The target is a bacterial DUF2442 domain-containing protein.

Target sequence: MKYPRINYIEILENYKIFVIFNNGQIKIYSVSNLLNEKPFTAFRDKNLFLNAKKEQNGYGIIWNDEIDISEYEIWKNGKNIINLKNL

Starting nanobody, numbered sequentially along its chain: QVQLVETGGGLVQAGGSLRLSCAASGNTSSARLIGWFRQAPGKQRELVAAIIKNGKLVYADSVKGRFTISRDNTKGSVYLQMNSLKPEDTAVYYCAALFISPRIGPTDYWGRGTQVTVSS

Predicted starting complex, target first:
């Protein structure tokens, strides 16, 4: 296993997801750029998007049998939001 | 504006315990996350334990079962009980509050940190 697992998720406004990993890193991931690509076009139904669940072992985020996003995608392409420069 | 002040750090032998306290000035009730981060020399800062706005507690895997985060809801103070300490827990521990606003995005507030040193 090369990448941290997801510990906690929460859906934010504007198609963003707040994600805490089990190694203590925190990212915000946006699906906005995916809204024109199958299967993610389904997220135009916001009720579907809001119903996200963390996969039981932290290997992804699941909306249904056809739509999930891996922890690797979120780790690789999520934005770090904790700024250590203020020290 | 939020100000955070940590106390309770120090030197302790492996297997020992310490209790960290974070006094918060300003309103932290709307924080997305309030909790404890740590940074050892040469390493990235990492979340240790946090209280999420919805009340859930989150722990890094490295401390699960040994550390307990708690909050005095009346004072807004946040505590970290650290048991079964190991030399690898040696770090500066920071109290932090993270806010996420739809308009301005994330804003984080940090204490100055308190040193925890665990000797073998």
């Amino acid at each position: 296993m090369k990448y941290p697992r997801i510990n906690y998720i929460e859906i934010l406004e504007n198609y963003k997801i707040f994600v805490i990993f089990n190694n203590g890193q925190i990212k915000i991931y946006s699906v906005s750029n995916l809204l024109n690509e199958k299967p993610f076009t389904a997220f135009r139904d916001k009720n579907l998007f809001l119903n996200a669940k963390k996969e039981q072992n932290g290997y992804g985020i699941i909306w249904n049998d056809e739509i999930d996003i891996s922890e690797y995608e979120i780790w690789k392409n999520g934005k770090n939001i904790i700024n250590l420069k203020n020290l | 504006q939020v100000q955070l002040v940590e106390t309770g750090g120090g030197l302790v032998q492996a297997g020992g315990s310490l209790r960290l306290s974070c006094a918060a000035s300003g309103n932290t009730s709307s924080a997305r996350l309030i909790g404890w981060f740590r940074q050892a020399p040469g390493k990235q800062r990492e979340l240790v334990a946090a209280i999420i706005k919805n009340g859930k507690l989150v722990y890094a895997d490295s401390v699960k079962g040994r550390f307990t985060i708690s909050r005095d809801n009346t004072k807004g103070s946040v505590y970290l009980q650290m048991n079964s300490l190991k030399p690898e827990d040696t770090a500066v521990y920071y109290c932090a509050a993270l806010f996420i606003s739809p308009r301005i995005g994330p804003t984080d507030y940090w204490g100055r940190g308190t040193q925890v040193t665990v000797s073998s």

All structures and binding outcomes here are computational estimates, and none has been measured.

## Step 1: Tyr59 and Leu98

The binder's Tyr59, in CDR2, makes a backbone hydrogen bond to target Asn7, while its Leu98, in CDR3, rests against target Phe18 and Ile82. What follows from changing Tyr59 to Leu and Leu98 to Ile?

Predicted binding is essentially unchanged, so the starting design remains the template for further substitutions. Leu59 keeps the backbone bond, and Ile98 contacts target Ile81 instead, apparently trading one hydrophobic fit for another.

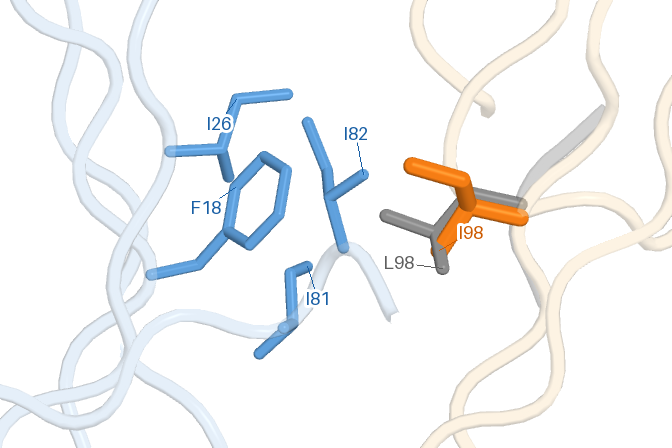
Leu98 to Ile near target Phe18, Ile26, Ile81 and Ile82, with the old side chain gray, the new one orange and target residues blue. These views use one predicted model apiece and draw its polar contacts as dashes; only those that persist from model to model count as bonds in the text.

## Step 2: Lys53 and Ile104

Neither Lys53 in CDR2 nor Ile104 in CDR3 touches the target consistently. Does changing Lys53 to Arg and Ile104 to Val matter?

Predicted binding is improved, and both substitutions enter the template. Arg53 just reaches target Glu10, while Val104 has no stable contact. Attraction between arginine and glutamate may help, but the two effects cannot be separated.

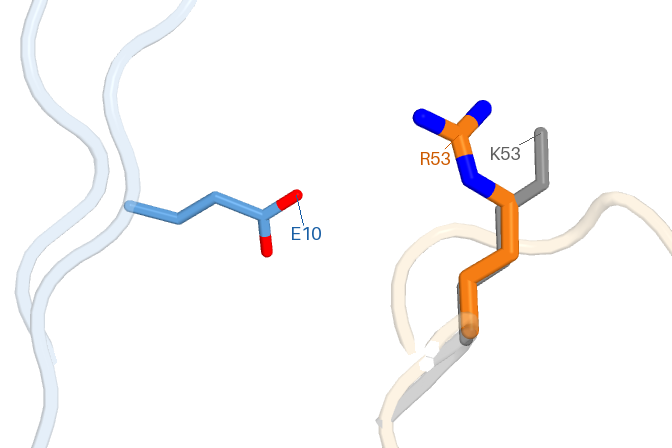
Lys53 to Arg beside target Glu10.

## Step 3: Arg53 and Leu98

In this template, Arg53 grazes target Glu10 and Leu98 lies against target Phe18 and Ile81. How does the binder fare with Arg53 to Val and Leu98 to Glu?

The pair is expected to reduce affinity sharply and is dropped. No reliable binding arrangement emerges, so new contacts are unknown. A charge among hydrophobic side chains is a plausible cause, as is losing the arginine.

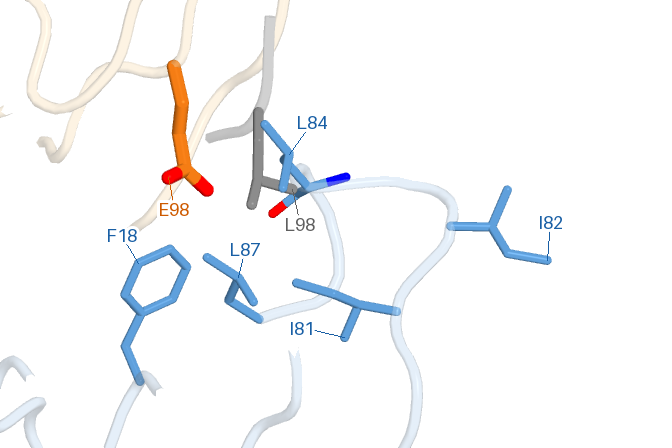
Leu98 to Glu with target Phe18, Ile81, Ile82, Leu84 and Leu87.

## Step 4: Arg32 and Pro102

Arg32 in CDR1 forms a salt bridge with target Glu10 and presses against target Phe18. Pro102 in CDR3 touches target Glu13. What do Arg32 to Ala and Pro102 to His do?

Predicted binding is greatly reduced, and the template stands. His102 still touches Glu13, but Ala32 loses contact, and the binder's Arg45 loses its backbone hydrogen bond to target Gln25. Since binder Arg53 takes over the salt bridge, the missing packing at position 32 may matter more than the missing charge.

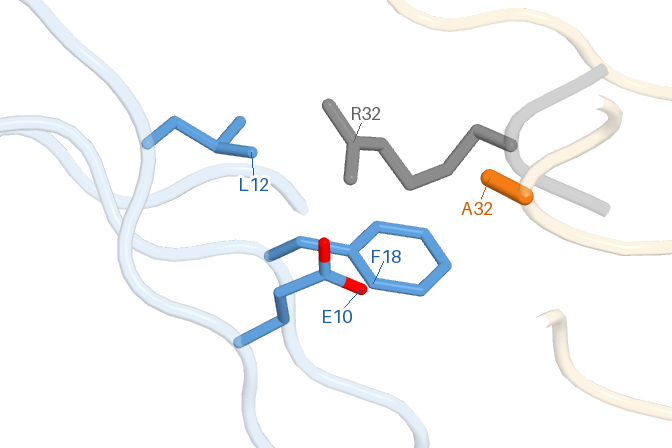
Arg32 to Ala near target Glu10, Leu12 and Phe18.

## Step 5: Pro106

Pro106 in CDR3 sits against target Ile81. What is the effect of Pro106 to Val alone?

This substitution is expected to enhance affinity and joins the template. Val106 touches the same isoleucine, so no new partner explains the gain. Its branched hydrophobic side chain may fit more closely, or removing proline may let the loop settle.

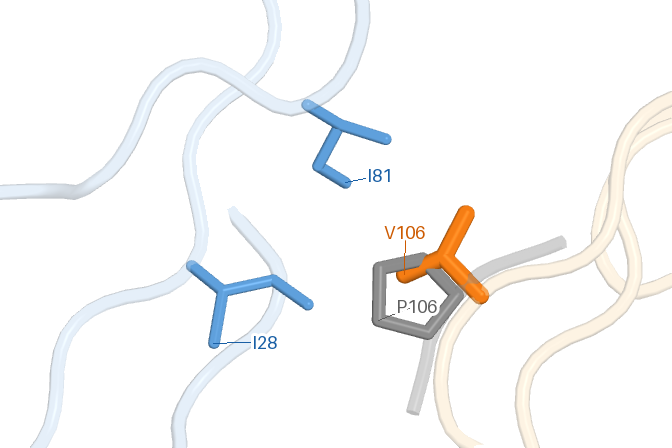
Pro106 to Val with target Ile28 and Ile81.

## Step 6: Arg32 and Asp108

The binder's Arg32 engages target Glu10 and Phe18, whereas Asp108 in CDR3 has no regular partner. What happens with Arg32 to Pro and Asp108 to Leu?

Predicted binding is severely reduced, and neither is kept. The complex cannot be modelled with confidence. Proline lacks arginine's reach and could distort CDR1, though Leu108 may also contribute.

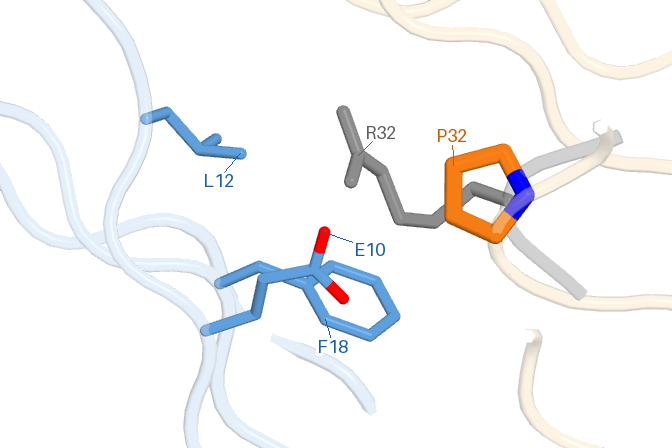
Arg32 to Pro near target Glu10, Leu12 and Phe18.

## Step 7: Phe99

Phe99 in CDR3 makes no lasting contact with the target. How does the design respond to Phe99 to Asp?

With predicted binding about the same, the template keeps phenylalanine. Asp99 also lacks a stable contact, which probably explains why so different a residue is tolerated. Elsewhere, binder Arg32 gains contact with target Leu12, and binder Trp110 loses it with target Ile82.

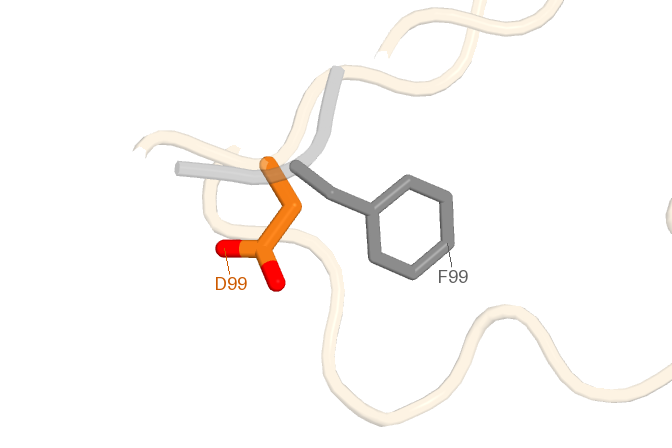
Phe99 to Asp, with no target residue near enough to draw.

## Step 8: Arg32 and Ile52

Binder Arg32 pairs with target Glu10, and Ile52 in CDR2 leans on target Tyr8. What comes of Arg32 to Glu together with Ile52 to Glu?

Expected affinity falls steeply, and both are discarded. The binder shifts: Glu52 stays against Tyr8, Glu32 only brushes Tyr8 and Glu10, and hydrogen bonds to target Tyr8 and Gln25 disappear. Replacing a salt bridge with two negative charges near Glu10 likely brings repulsion.

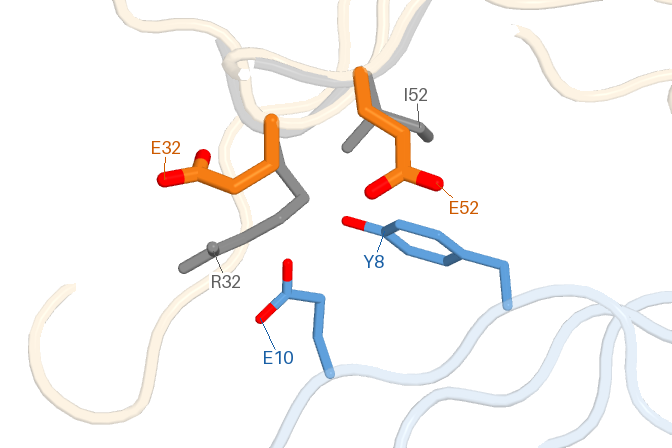
Arg32 to Glu and Ile52 to Glu near target Tyr8 and Glu10, with the old binder overlaid on the new pose.

## Step 9: Tyr59 and Pro102

The backbone of binder Tyr59 bonds to target Asn7, and binder Pro102 meets target Glu13. Do Tyr59 to Leu and Pro102 to Lys make a difference?

Predicted binding is reduced, so the template stays. Both contacts persist and offer no explanation. Leu59 is tolerated in step 1, which casts suspicion on Lys102 without isolating it.

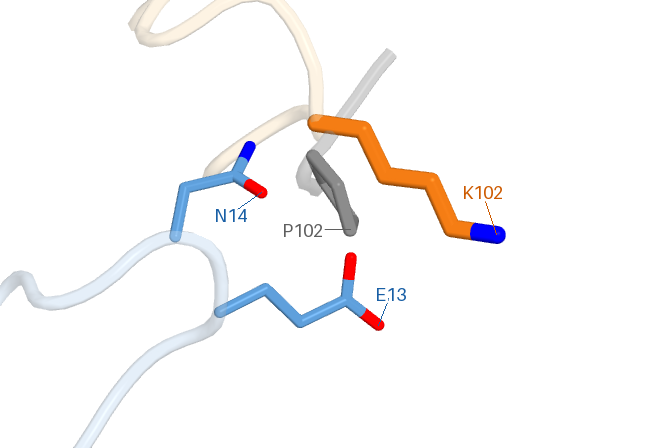
Pro102 to Lys beside target Glu13 and Asn14.

## Step 10: Ile52 and Asp108

The binder's Ile52 contacts target Tyr8, while its Asp108 has no steady partner. What results from Ile52 to Met and Asp108 to Ser?

Together they improve predicted binding and are carried forward. Met52 spans target Tyr8, Phe18 and Ile20, while Ser108 remains unengaged. In the binder framework, Gln44 now touches target Asn83 and Arg45 makes a backbone hydrogen bond to it. Long, flexible methionine plausibly fills the hydrophobic patch better, although a contribution from Ser108 cannot be excluded.

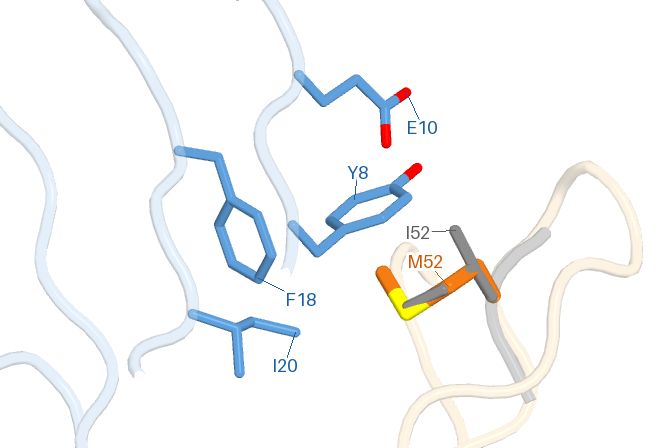
Ile52 to Met among target Tyr8, Glu10, Phe18 and Ile20.

## Step 11: Val58 and Val106

Val58 in CDR2 lies on target Tyr8 and Ile20, and binder Val106 on target Ile81. How do Val58 to Tyr and Val106 to Asp perform?

They are expected to reduce affinity and are not retained. Tyr58 keeps Ile20, swaps Tyr8 for target Asn7, and hydrogen bonds to the backbone of target Phe21 and Gly24. Asp106 loses Ile81, and backbone bonds to target Asn7 and Asn83 vanish. The new polar contacts apparently fail to repay these losses.

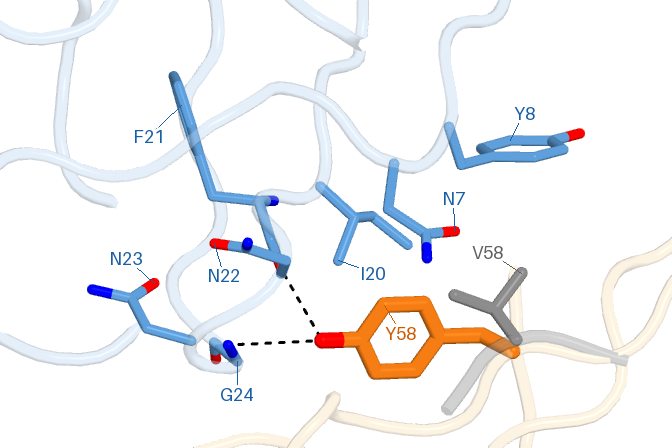
Val58 to Tyr with target Asn7, Tyr8 and the stretch from Ile20 to Gly24.

## Step 12: Arg32 and Leu98

Binder Arg32 covers target Glu10 and Phe18, while binder Leu98 now lightly touches target Ile26, Ile81 and Ile82. What about Arg32 to Ser with Leu98 to Phe?

Predicted binding is reduced, leaving the template as it is. Phe98 settles against Ile81 and Ile82, but Ser32 has no stable contact. The loss at position 32 probably outweighs anything the larger ring adds.

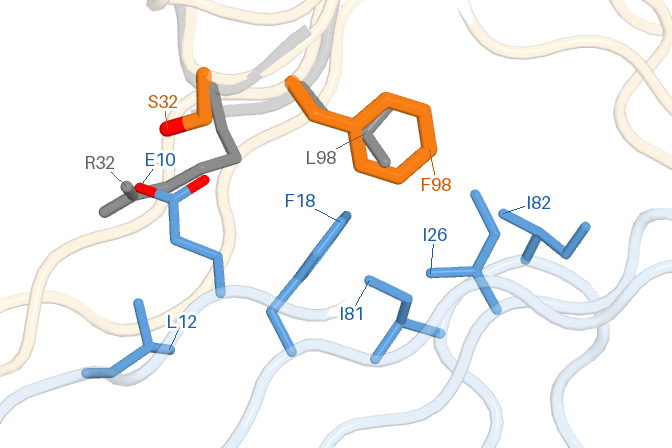
Leu98 to Phe and Arg32 to Ser with target Glu10, Leu12, Phe18, Ile26, Ile81 and Ile82.

## Step 13: Val58 and Leu98

The binder's Val58 contacts target Tyr8 and Ile20, and its Leu98 skims target Ile26, Ile81 and Ile82. Where do Val58 to Phe and Leu98 to Val lead?

Expected affinity is lower, and neither is adopted. Phe58 touches target Asn7, Ile20 and Gly24 but leaves Tyr8, while Val98 falls out of contact. Binder Met52 loses target Phe18, and the framework loses target Asn83. The ring may be too bulky, the valine too short, or both.

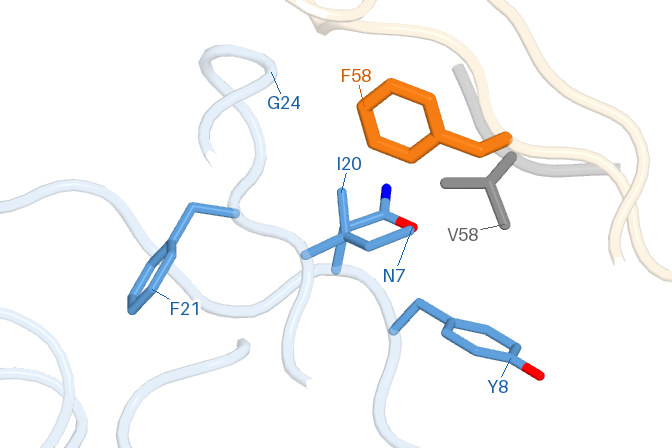
Val58 to Phe near target Asn7, Tyr8, Ile20, Phe21 and Gly24.

## Step 14: Arg32 and Leu98

Binder Arg32 supplies a salt bridge to target Glu10 and contact with target Phe18, while binder Leu98 grazes the target's isoleucines. What happens with Arg32 to His and Leu98 to Ile?

Predicted binding is roughly unchanged, and the template holds. His32 lies against both Glu10 and Phe18, binder Arg53 picks up the salt bridge, and Ile98 brushes target Ile81 and Ile82. A ring seems to preserve packing that alanine and serine cannot.

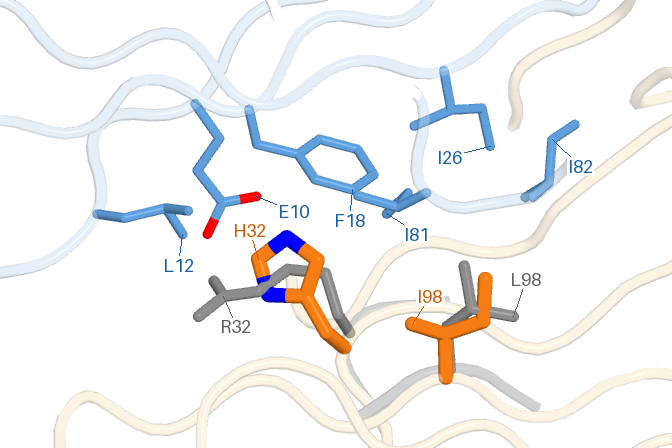
Arg32 to His and Leu98 to Ile with target Glu10, Leu12, Phe18, Ile26, Ile81 and Ile82.

## Step 15: Val58

Binder Val58 rests on target Tyr8 and Ile20. What does Val58 to Ile do on its own?

Expected affinity stays level, so valine remains. Ile58 keeps both partners, suggesting that a slightly larger branched side chain fits, whereas the aromatic replacements give up Tyr8.

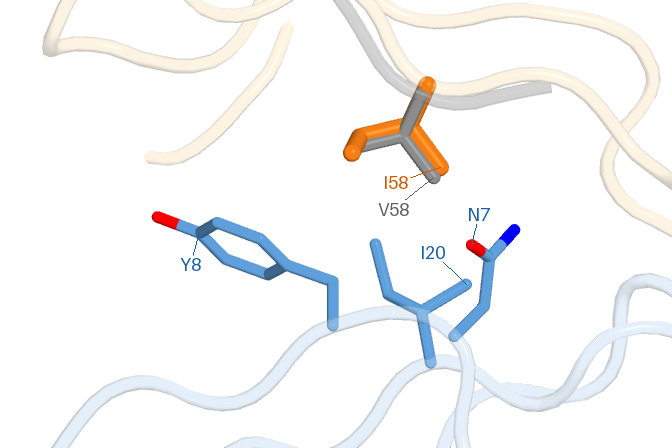
Val58 to Ile beside target Asn7, Tyr8 and Ile20.

## Step 16: Asn54 and Leu98

Asn54 in CDR2 hydrogen bonds to target Tyr8, and binder Leu98 borders target Ile26, Ile81 and Ile82. What is the result of Asn54 to Asp and Leu98 to Gln?

Predicted binding is strongly reduced, and the pair is set aside. Asp54 keeps the hydrogen bond and Gln98 grazes target Phe18, Ile26 and Ile81, but framework contacts with target Asn83 are lost. A polar amide in hydrophobic surroundings may be costly, as may the added negative charge.

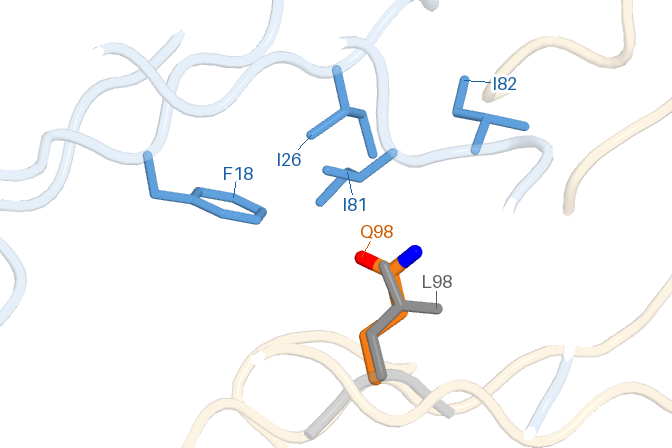
Leu98 to Gln among target Phe18, Ile26, Ile81 and Ile82.

## Step 17: Arg32 and Pro102

The binder's Arg32 meets target Glu10 and Phe18, and its Pro102 meets target Glu13. How do Arg32 to Phe and Pro102 to Glu affect the design?

There is little change in predicted binding, and the template is retained. Phe32 contacts target Glu10, Leu12 and Phe18, while binder Arg53 again provides the salt bridge. Glu102 touches target Glu13 and Asn14, bringing like charges close. Good packing by the ring may offset some repulsion, or both substitutions may be nearly neutral.

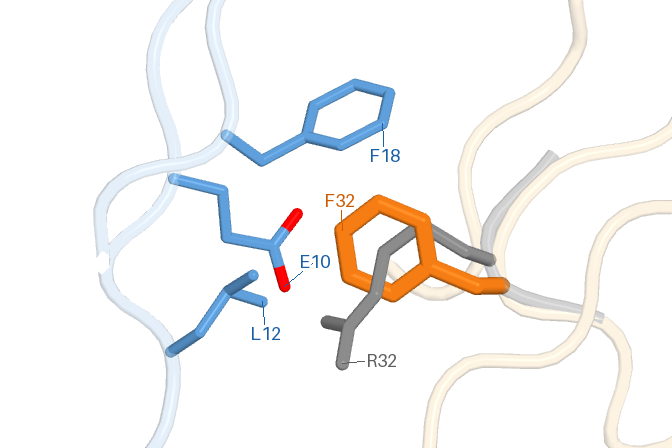
Arg32 to Phe near target Glu10, Leu12 and Phe18.

## Step 18: Leu33 and Val106

Leu33 in CDR1 makes faint contact with target Ile20 and Ile26, and binder Val106 sits on target Ile81. What follows from Leu33 to Tyr and Val106 to Thr?

The combination is expected to reduce affinity markedly and is not kept. Tyr33 presses against target Phe18 and Ile26, but Thr106 loses Ile81 and the framework loses target Asn83. Tyrosine may crowd the interface, and threonine's hydroxyl may suit Ile81 poorly.

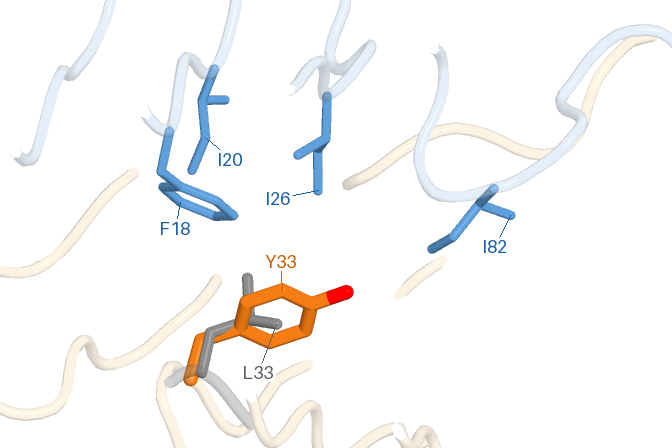
Leu33 to Tyr with target Phe18, Ile20, Ile26 and Ile82.

## The resulting design

The best design is the template from step 10, carrying Ile52 to Met, Lys53 to Arg, Ile104 to Val, Pro106 to Val and Asp108 to Ser. Its predicted binding is greatly improved over the start, and its interface is modelled with confidence.

Final sequence: QVQLVETGGGLVQAGGSLRLSCAASGNTSSARLIGWFRQAPGKQRELVAAIMRNGKLVYADSVKGRFTISRDNTKGSVYLQMNSLKPEDTAVYYCAALFISPRVGVTSYWGRGTQVTVSS

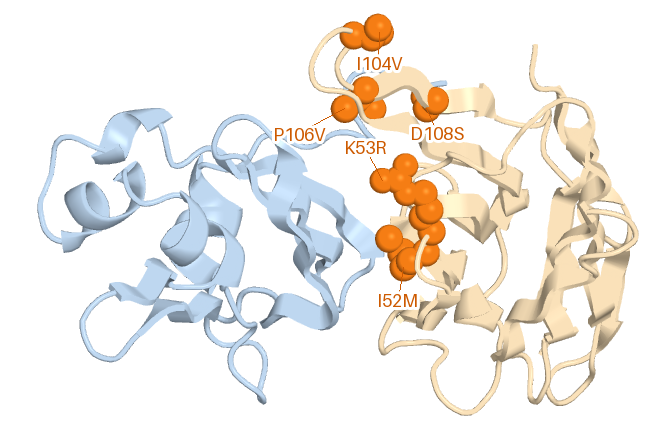
The whole final complex, with the target pale blue, the binder pale orange and side chains that differ from the start as orange spheres.

## What this target wants

The predictions favor well-sized hydrophobic side chains over the target's strands and neighboring isoleucines. Binder Met52 and a valine or isoleucine at 58 cover target Tyr8 and Ile20. Binder position 98 suits leucine or isoleucine, and valine at 106, against target Ile81, is the only gain traced to a single substitution.

At binder position 32, the predictions favor a side chain large enough to reach target Glu10 and Phe18. Arginine serves, as do histidine and phenylalanine when binder Arg53 supplies the salt bridge.

The modelled interface also rests on binder Ile100 and framework residues Phe37, Leu47 and Trp110, none of them varied here, and on hydrogen bonds from binder positions 45, 47, 54, 59 and 61.

The predictions disfavor small residues or proline at binder position 32, acidic residues at 32 and 52, polar residues at 98 and 106, aromatic rings at 33 and 58, and possibly lysine or histidine at 102. Each of these warnings comes from paired substitutions, so the blame on any one residue remains an inference.